The surface this nanobody covered was a stretch of β-strands and neighboring loops, where exposed hydrophobic side chains lay among charged and polar ones. It belonged to a META domain-containing protein from an unclassified Algoriphagus. All structures and outcomes here were computed rather than measured, and real binding may differ.

The target sequence was: MAKNPDPKLRLTNIWKVLKVGNIENPKDYKSGEALAFEFDASAKTYFGNAGCNTIRGAIKENDGERLLLGPGMSTMMACPNMEAENEIKQALEAARSYQIQSNTLSLQDSVGNTLMTFQAID

The starting nanobody was: QVQLQESGGGLVQPGGSLRLSCAASGSLSKFIYLGWYRQAPGKQRELVAAIMNGGIEDYADSVKGRFTISRDNAKNTVYLQMNSLKPEDTAVYYCTAVSSSRFSRYWGQGTQVTVSS

Residues are numbered sequentially along each chain, not by an antibody scheme. At the start, the binder's Y33 in CDR1 and Y37 in the framework hydrogen-bonded to target E38. CDR2 lay over target F47, N49, T54 and R56, while CDR3 reached target I14, K16, I121 and D122. Each mutant was made from the running best and compared with it.

We begin with S104→T in CDR3, which decreased predicted affinity. The serine had only grazed target D122, yet with threonine's extra methyl group the nanobody could not be placed with confidence. So marginal a contact did not explain the loss.

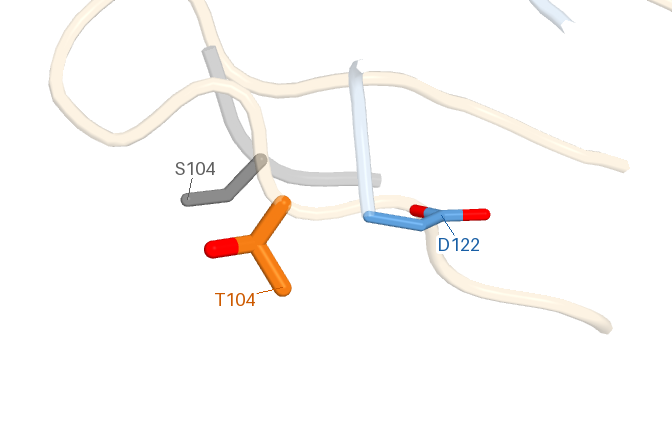
The binder's S104→T is shown near target D122, with the old side chain in gray, the new one in orange and the target in blue. Throughout, dashed lines are the polar contacts of just the one model drawn; the text counts only contacts that most of the models share.

Next door, F103→H was disfavored by the calculation. The phenylalanine had rested against target I14, W15, K16, A36, A120 and I121, with its backbone hydrogen-bonded to that of D122. The mutant had no reliable binding geometry, so histidine apparently could not stand in for that packing.

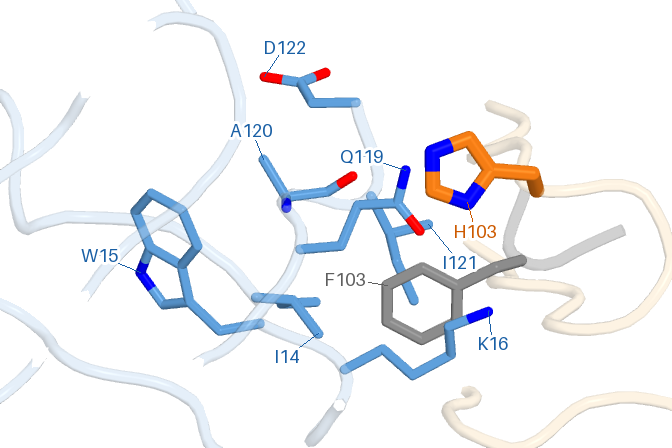
The binder's F103→H is shown among target I14, W15, K16, I121 and D122.

Combining N53→Q and I56→E in CDR2 with F103→W and R105→I in CDR3 made predicted affinity fall sharply. The binder's N53 had hydrogen-bonded to target N49 and the backbone of A34, its I56 had touched target T54, and its F103 and R105 had shared target I14 and I121. Both loops were altered at once and no dependable complex emerged, so the blame could not be divided.

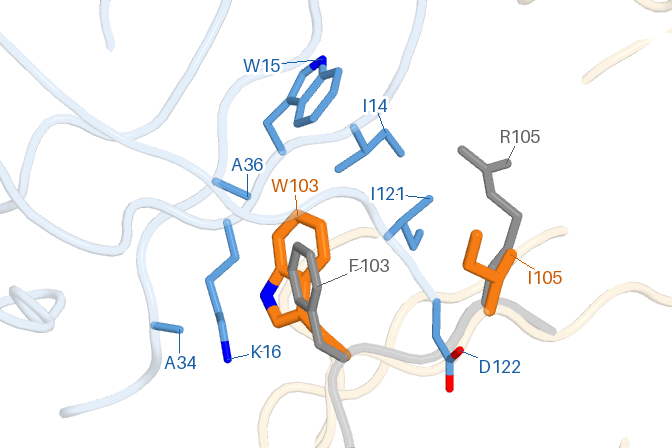
F103→W and R105→I are shown near target I14, K16 and I121, with the mutant laid onto the earlier design's pose.

Back in CDR3, the S104→F mutant was predicted to bind more weakly. A large aromatic ring replaced a serine at the very edge of target D122, and the nanobody's position became uncertain. An effect on the loop's shape was possible, but the contacts offered no evidence for it.

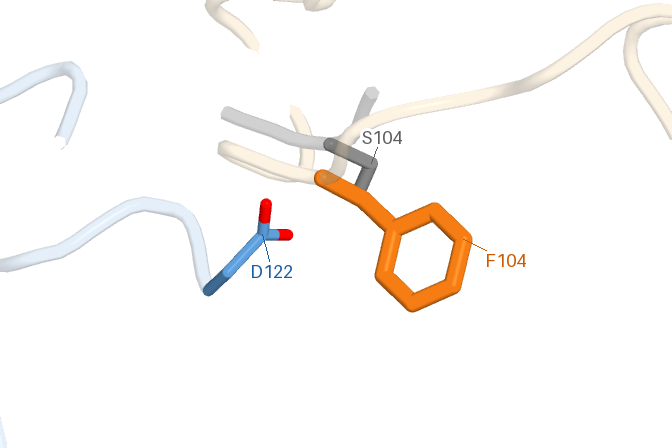
The binder's S104→F is shown beside target D122.

A mutant spanning all three CDRs, with I32→Y, M52→I, N53→H and V98→Y, was strongly disfavored. The binder's M52 had lain across target A36, F47, G48 and N49, beside the hydrogen bonds of binder N53. Its I32 and V98 had met target E33 and I121, respectively. Bulkier or branched replacements may have fitted poorly, though there was no trustworthy structure to check. The starting design remained the running best.

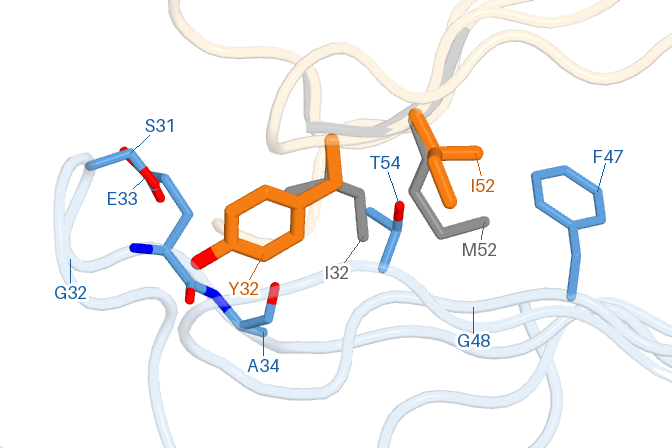
M52→I and I32→Y are overlaid on the earlier design's pose, near target E33, A34, F47 and G48.

Then came I56→D and D58→F in CDR2, together with F103→D and R105→K in CDR3, and predicted affinity rose greatly. The new D56 kept the contact with target T54 and added a hydrogen bond to it. The binder's F58 gave up a salt bridge to target R56 but still lay against R56 and F47, partners that suit an aromatic ring. The binder's Y33, L47 and A50 also closed onto target F47.

In CDR3, D103 traded broad packing for a salt bridge with target K16, and K105 stayed against target I121. Binder N53 lost some hydrogen bonds, and S100 lost its packing against target E33. Better burial of target F47 and the new charge pair plausibly outweighed these costs, although no mutation could be credited alone. All four were carried forward.

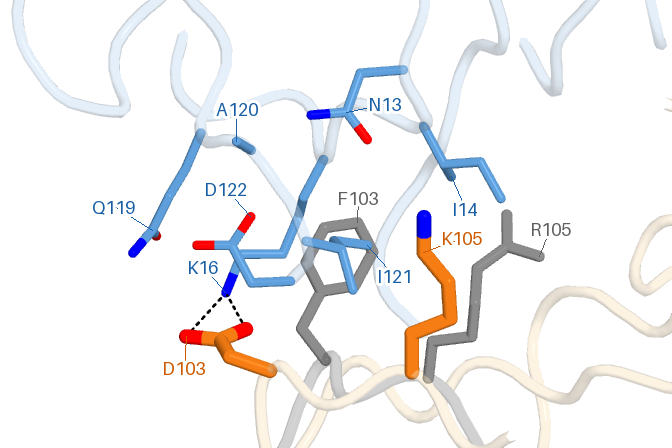
The binder's F103→D and R105→K are shown with target N13, I14, K16, I121 and D122.

On this new running best, F58→Y was predicted to destabilize the complex. The ring still met target F47 but no longer target R56, and the binder's M52 shifted from target N49 to T54. Tyrosine differs only by a hydroxyl, which suggested that this spot accommodated a ring with a nonpolar tip more easily.

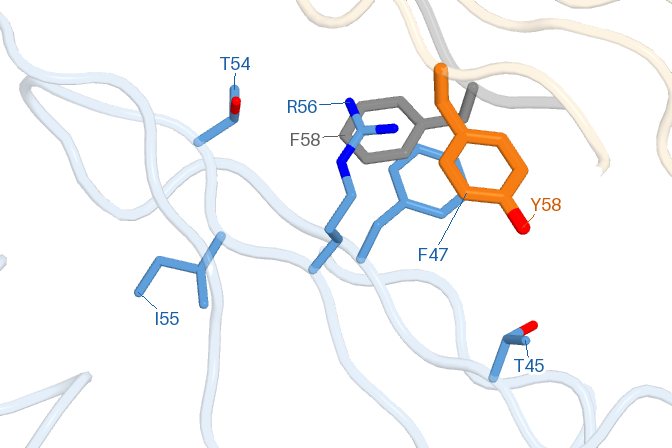
The binder's F58→Y is shown with target F47, T54 and R56.

With G55→D in CDR2, predicted affinity increased by a large margin. Neither glycine nor aspartate made a lasting contact with the target, and the binder's N53 even lost its hydrogen bond to target N49. The contacts therefore did not account for the gain, though replacing a flexible glycine might have steadied the loop. D55 joined the running best.

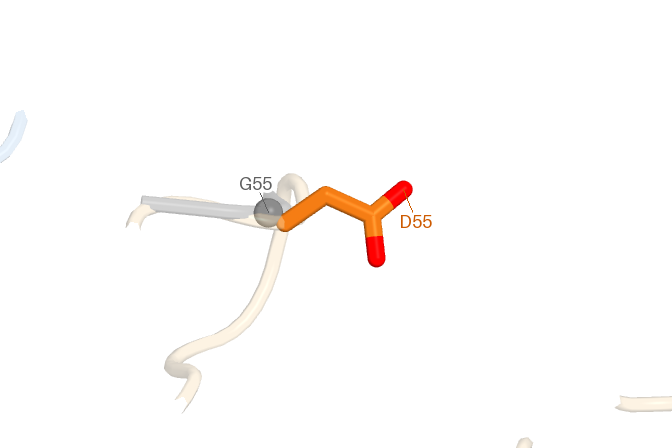
The binder's G55→D is shown with no target residue close enough to be drawn.

The calculation strongly disfavored M52→V in CDR2 combined with S100→D, D103→N and K105→V in CDR3. In the running best, S100 hydrogen-bonded to target E33, D103 engaged target K16 and Q119, and K105 held target N13, I14, I121 and the backbone of D122. The mutant could not be reliably positioned. Putting an acid beside target E33, removing the charge facing K16, and shortening binder residues 52 and 105 could each have contributed.

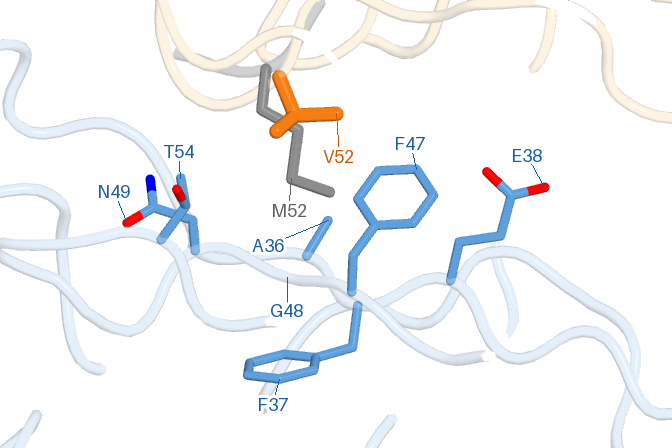
M52→V is shown near target A36, F47, G48 and N49, with the mutant superimposed on the earlier design's pose.

Predicted affinity fell when N53→G, D56→L and E57→P in CDR2 were joined by D103→F in CDR3. Binder position 53 remained at the fringe of the interface, and P57 preserved the backbone hydrogen bond to target R56. Leucine left target T54 for R56 and T75, while the restored phenylalanine leaned on target K16 and A34. Exchanging a hydrogen bond and a salt bridge for nonpolar contacts seemed a poor trade, though the effects were not separated.

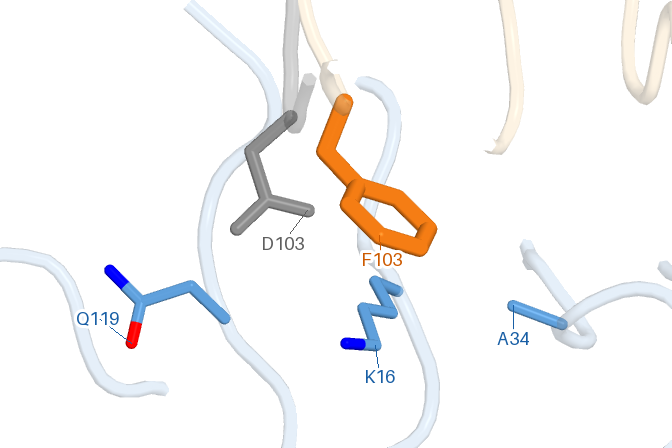
The binder's D103→F is shown with target K16, A34 and Q119.

The single CDR1 mutant Y33→M was predicted to bind much more weakly. Methionine still reached target I14 and F47, but the tyrosine's hydrogen bond to target E38 was gone, and binder M52 lost touch with target A36. Hydrophobic contact alone appeared insufficient here: tyrosine offered both a ring for the nonpolar neighbors and a hydroxyl for the carboxylate.

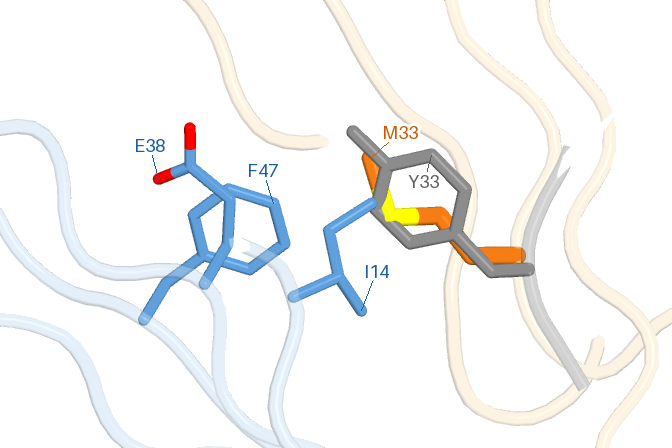
The binder's Y33→M is shown with target I14, E38 and F47.

S104→T was then tried on the current running best, and it was favored by the calculation. Like serine, threonine only brushed target I121 and D122. Nearby, however, binder S100 gained packing against target E33, and binder D103 gained a backbone hydrogen bond with target D122. The branched side chain may have helped organize this version of CDR3, and it was kept. The same mutation had been disfavored in the starting design, so its effect depended on the surrounding sequence.

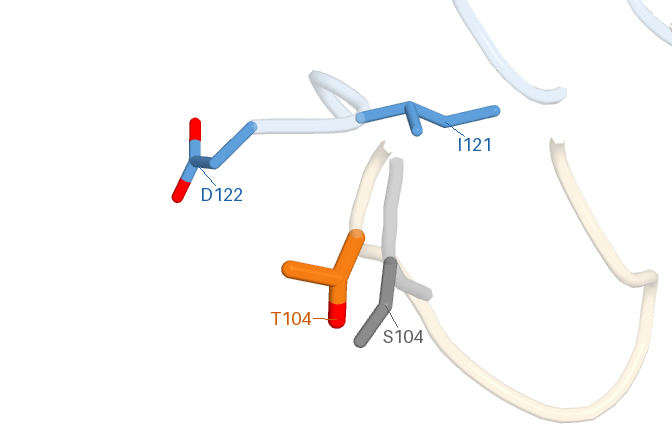
The binder's S104→T is shown beside target I121 and D122.

At the beginning of CDR2, A50→P decreased predicted affinity. Proline still touched target F47, but the binder's Y33 and L47 came away from that ring, and its F58 lost a contact with target T54. New contacts with target A34, F37 and E38 apparently did not make up for the looser cluster.

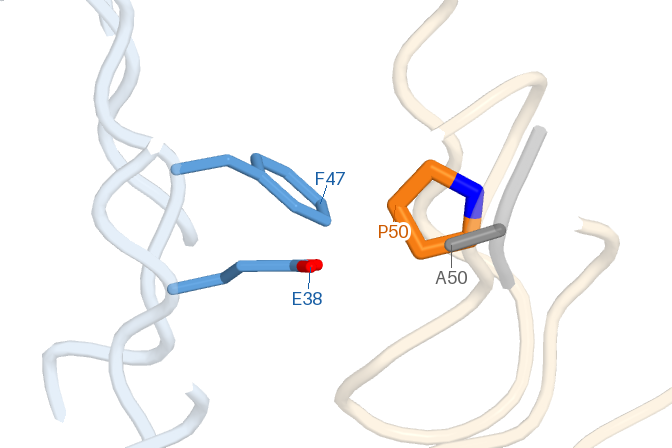
The binder's A50→P is shown with target E38 and F47.

Together, Y33→R, M52→K, F58→W and S100→N were predicted to destabilize the complex severely. The first three positions had surrounded target F47, while S100 had hydrogen-bonded to target E33 and the backbone of A34. No convincing arrangement was found for the mutant. Bringing positive charges into a largely nonpolar cluster was one likely cost.

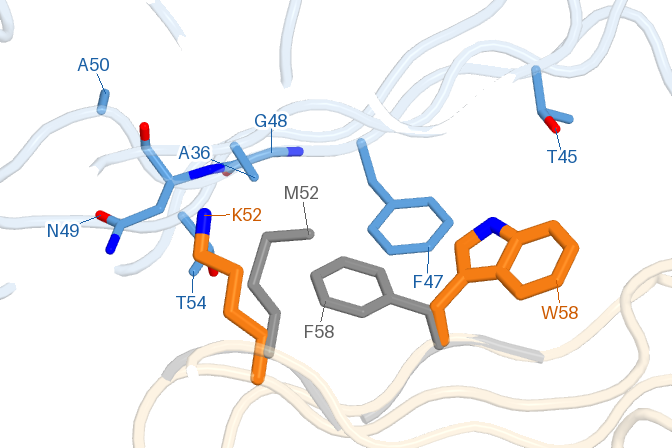
M52→K and F58→W are laid onto the earlier design's pose, near target A36, F47, N49 and T54.

Another mutant carried I32→P, Y33→R, A50→N and T104→L, and its predicted affinity fell steeply. The binder's I32 had met target E33, its A50 had sat against target F47, and its T104 had hardly reached the target. The new contacts could not be read with confidence. Losing Y33 and its bond to target E38 was a reasonable suspect, given the methionine result, but the other mutations may also have mattered.

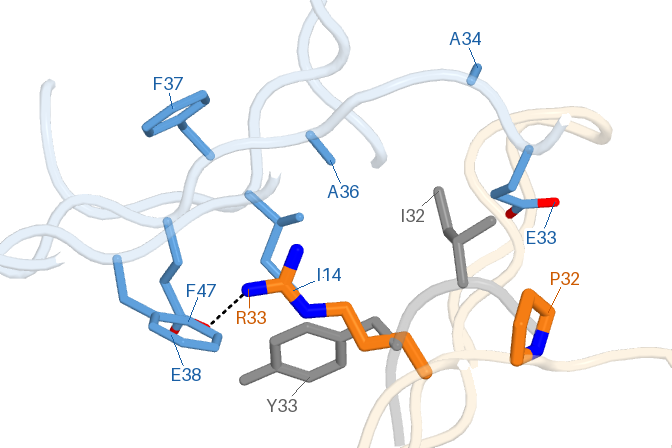
The binder's Y33→R and I32→P are shown with target I14, E33, E38 and F47.

Within CDR2, the set M52→L, D56→L, E57→I and F58→D greatly decreased predicted affinity. The original residues had covered target A36, F47, G48 and N49 and hydrogen-bonded to target T54 and R56. The mutant's placement was unresolved, but it lacked both the ring beside target F47 and the hydrogen-bond acceptor facing T54, which may have undermined the loop's hold.

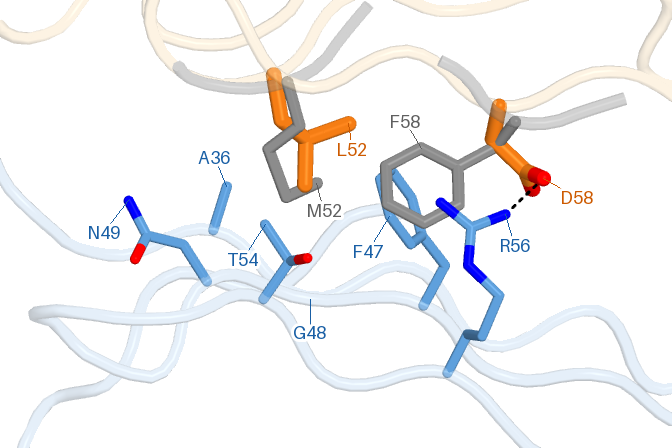
M52→L and F58→D are shown on the earlier design's pose, with target A36, F47, T54 and R56.

A50→S in CDR2 left predicted affinity essentially unchanged. Alanine had packed against target F47, whereas serine only skimmed F47 and E38. The binder's Y33 and L47 lost target F47 and its F58 lost target T54, while its I32 gained target A34 and A36 and its L47 gained target E38. Proline had caused similar shifts with a poorer outcome, so these contacts were not the whole explanation. Alanine was retained.

The best design overall was thus the one carrying G55→D, I56→D, D58→F, F103→D, S104→T and R105→K. Its interface was modelled with confidence, and it was predicted to bind far more tightly than the starting nanobody.

Its sequence was: QVQLQESGGGLVQPGGSLRLSCAASGSLSKFIYLGWYRQAPGKQRELVAAIMNGDDEFYADSVKGRFTISRDNAKNTVYLQMNSLKPEDTAVYYCTAVSSSRDTKYWGQGTQVTVSS

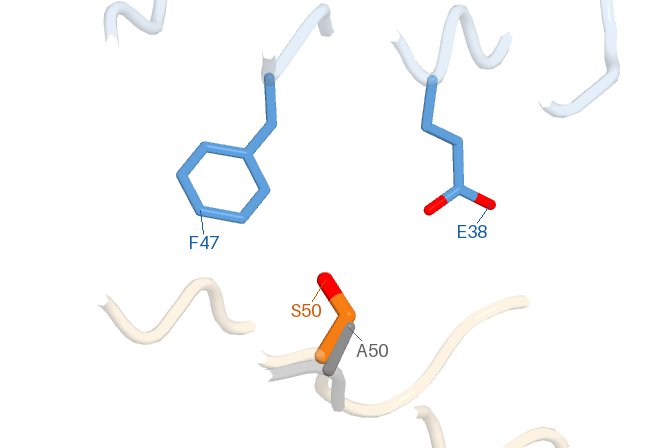
The binder's A50→S is shown with target E38 and F47.



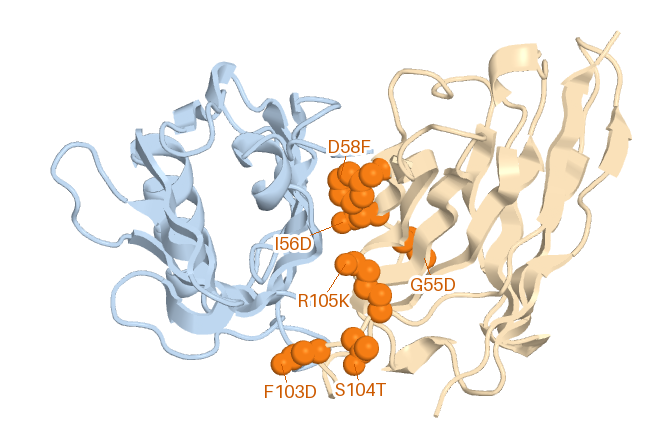
The whole final complex is shown with the target in pale blue, the binder in pale orange and the side chains that differ from the start as orange spheres.

So what did this target want from a binder? The predictions favored a nonpolar cluster around target F47, built from the binder's Y33, L47, M52 and F58, with a small alanine or serine at 50. They favored tyrosine at binder position 33, whose hydroxyl joined that of Y37 in bonding to target E38. Around this core, the preferred design offered D56 to target T54, S100 to target E33, D103 to target K16, and K105 to target N13, I14, I121 and D122, although those binder positions were supported only in combinations. Aspartate at binder position 55 and, in the later background, threonine at 104 helped with little or no direct contact.

The predictions argued against methionine at binder position 33, proline at 50 and tyrosine at 58, and against combinations that replaced M52 or removed the polar partners of target T54 and K16.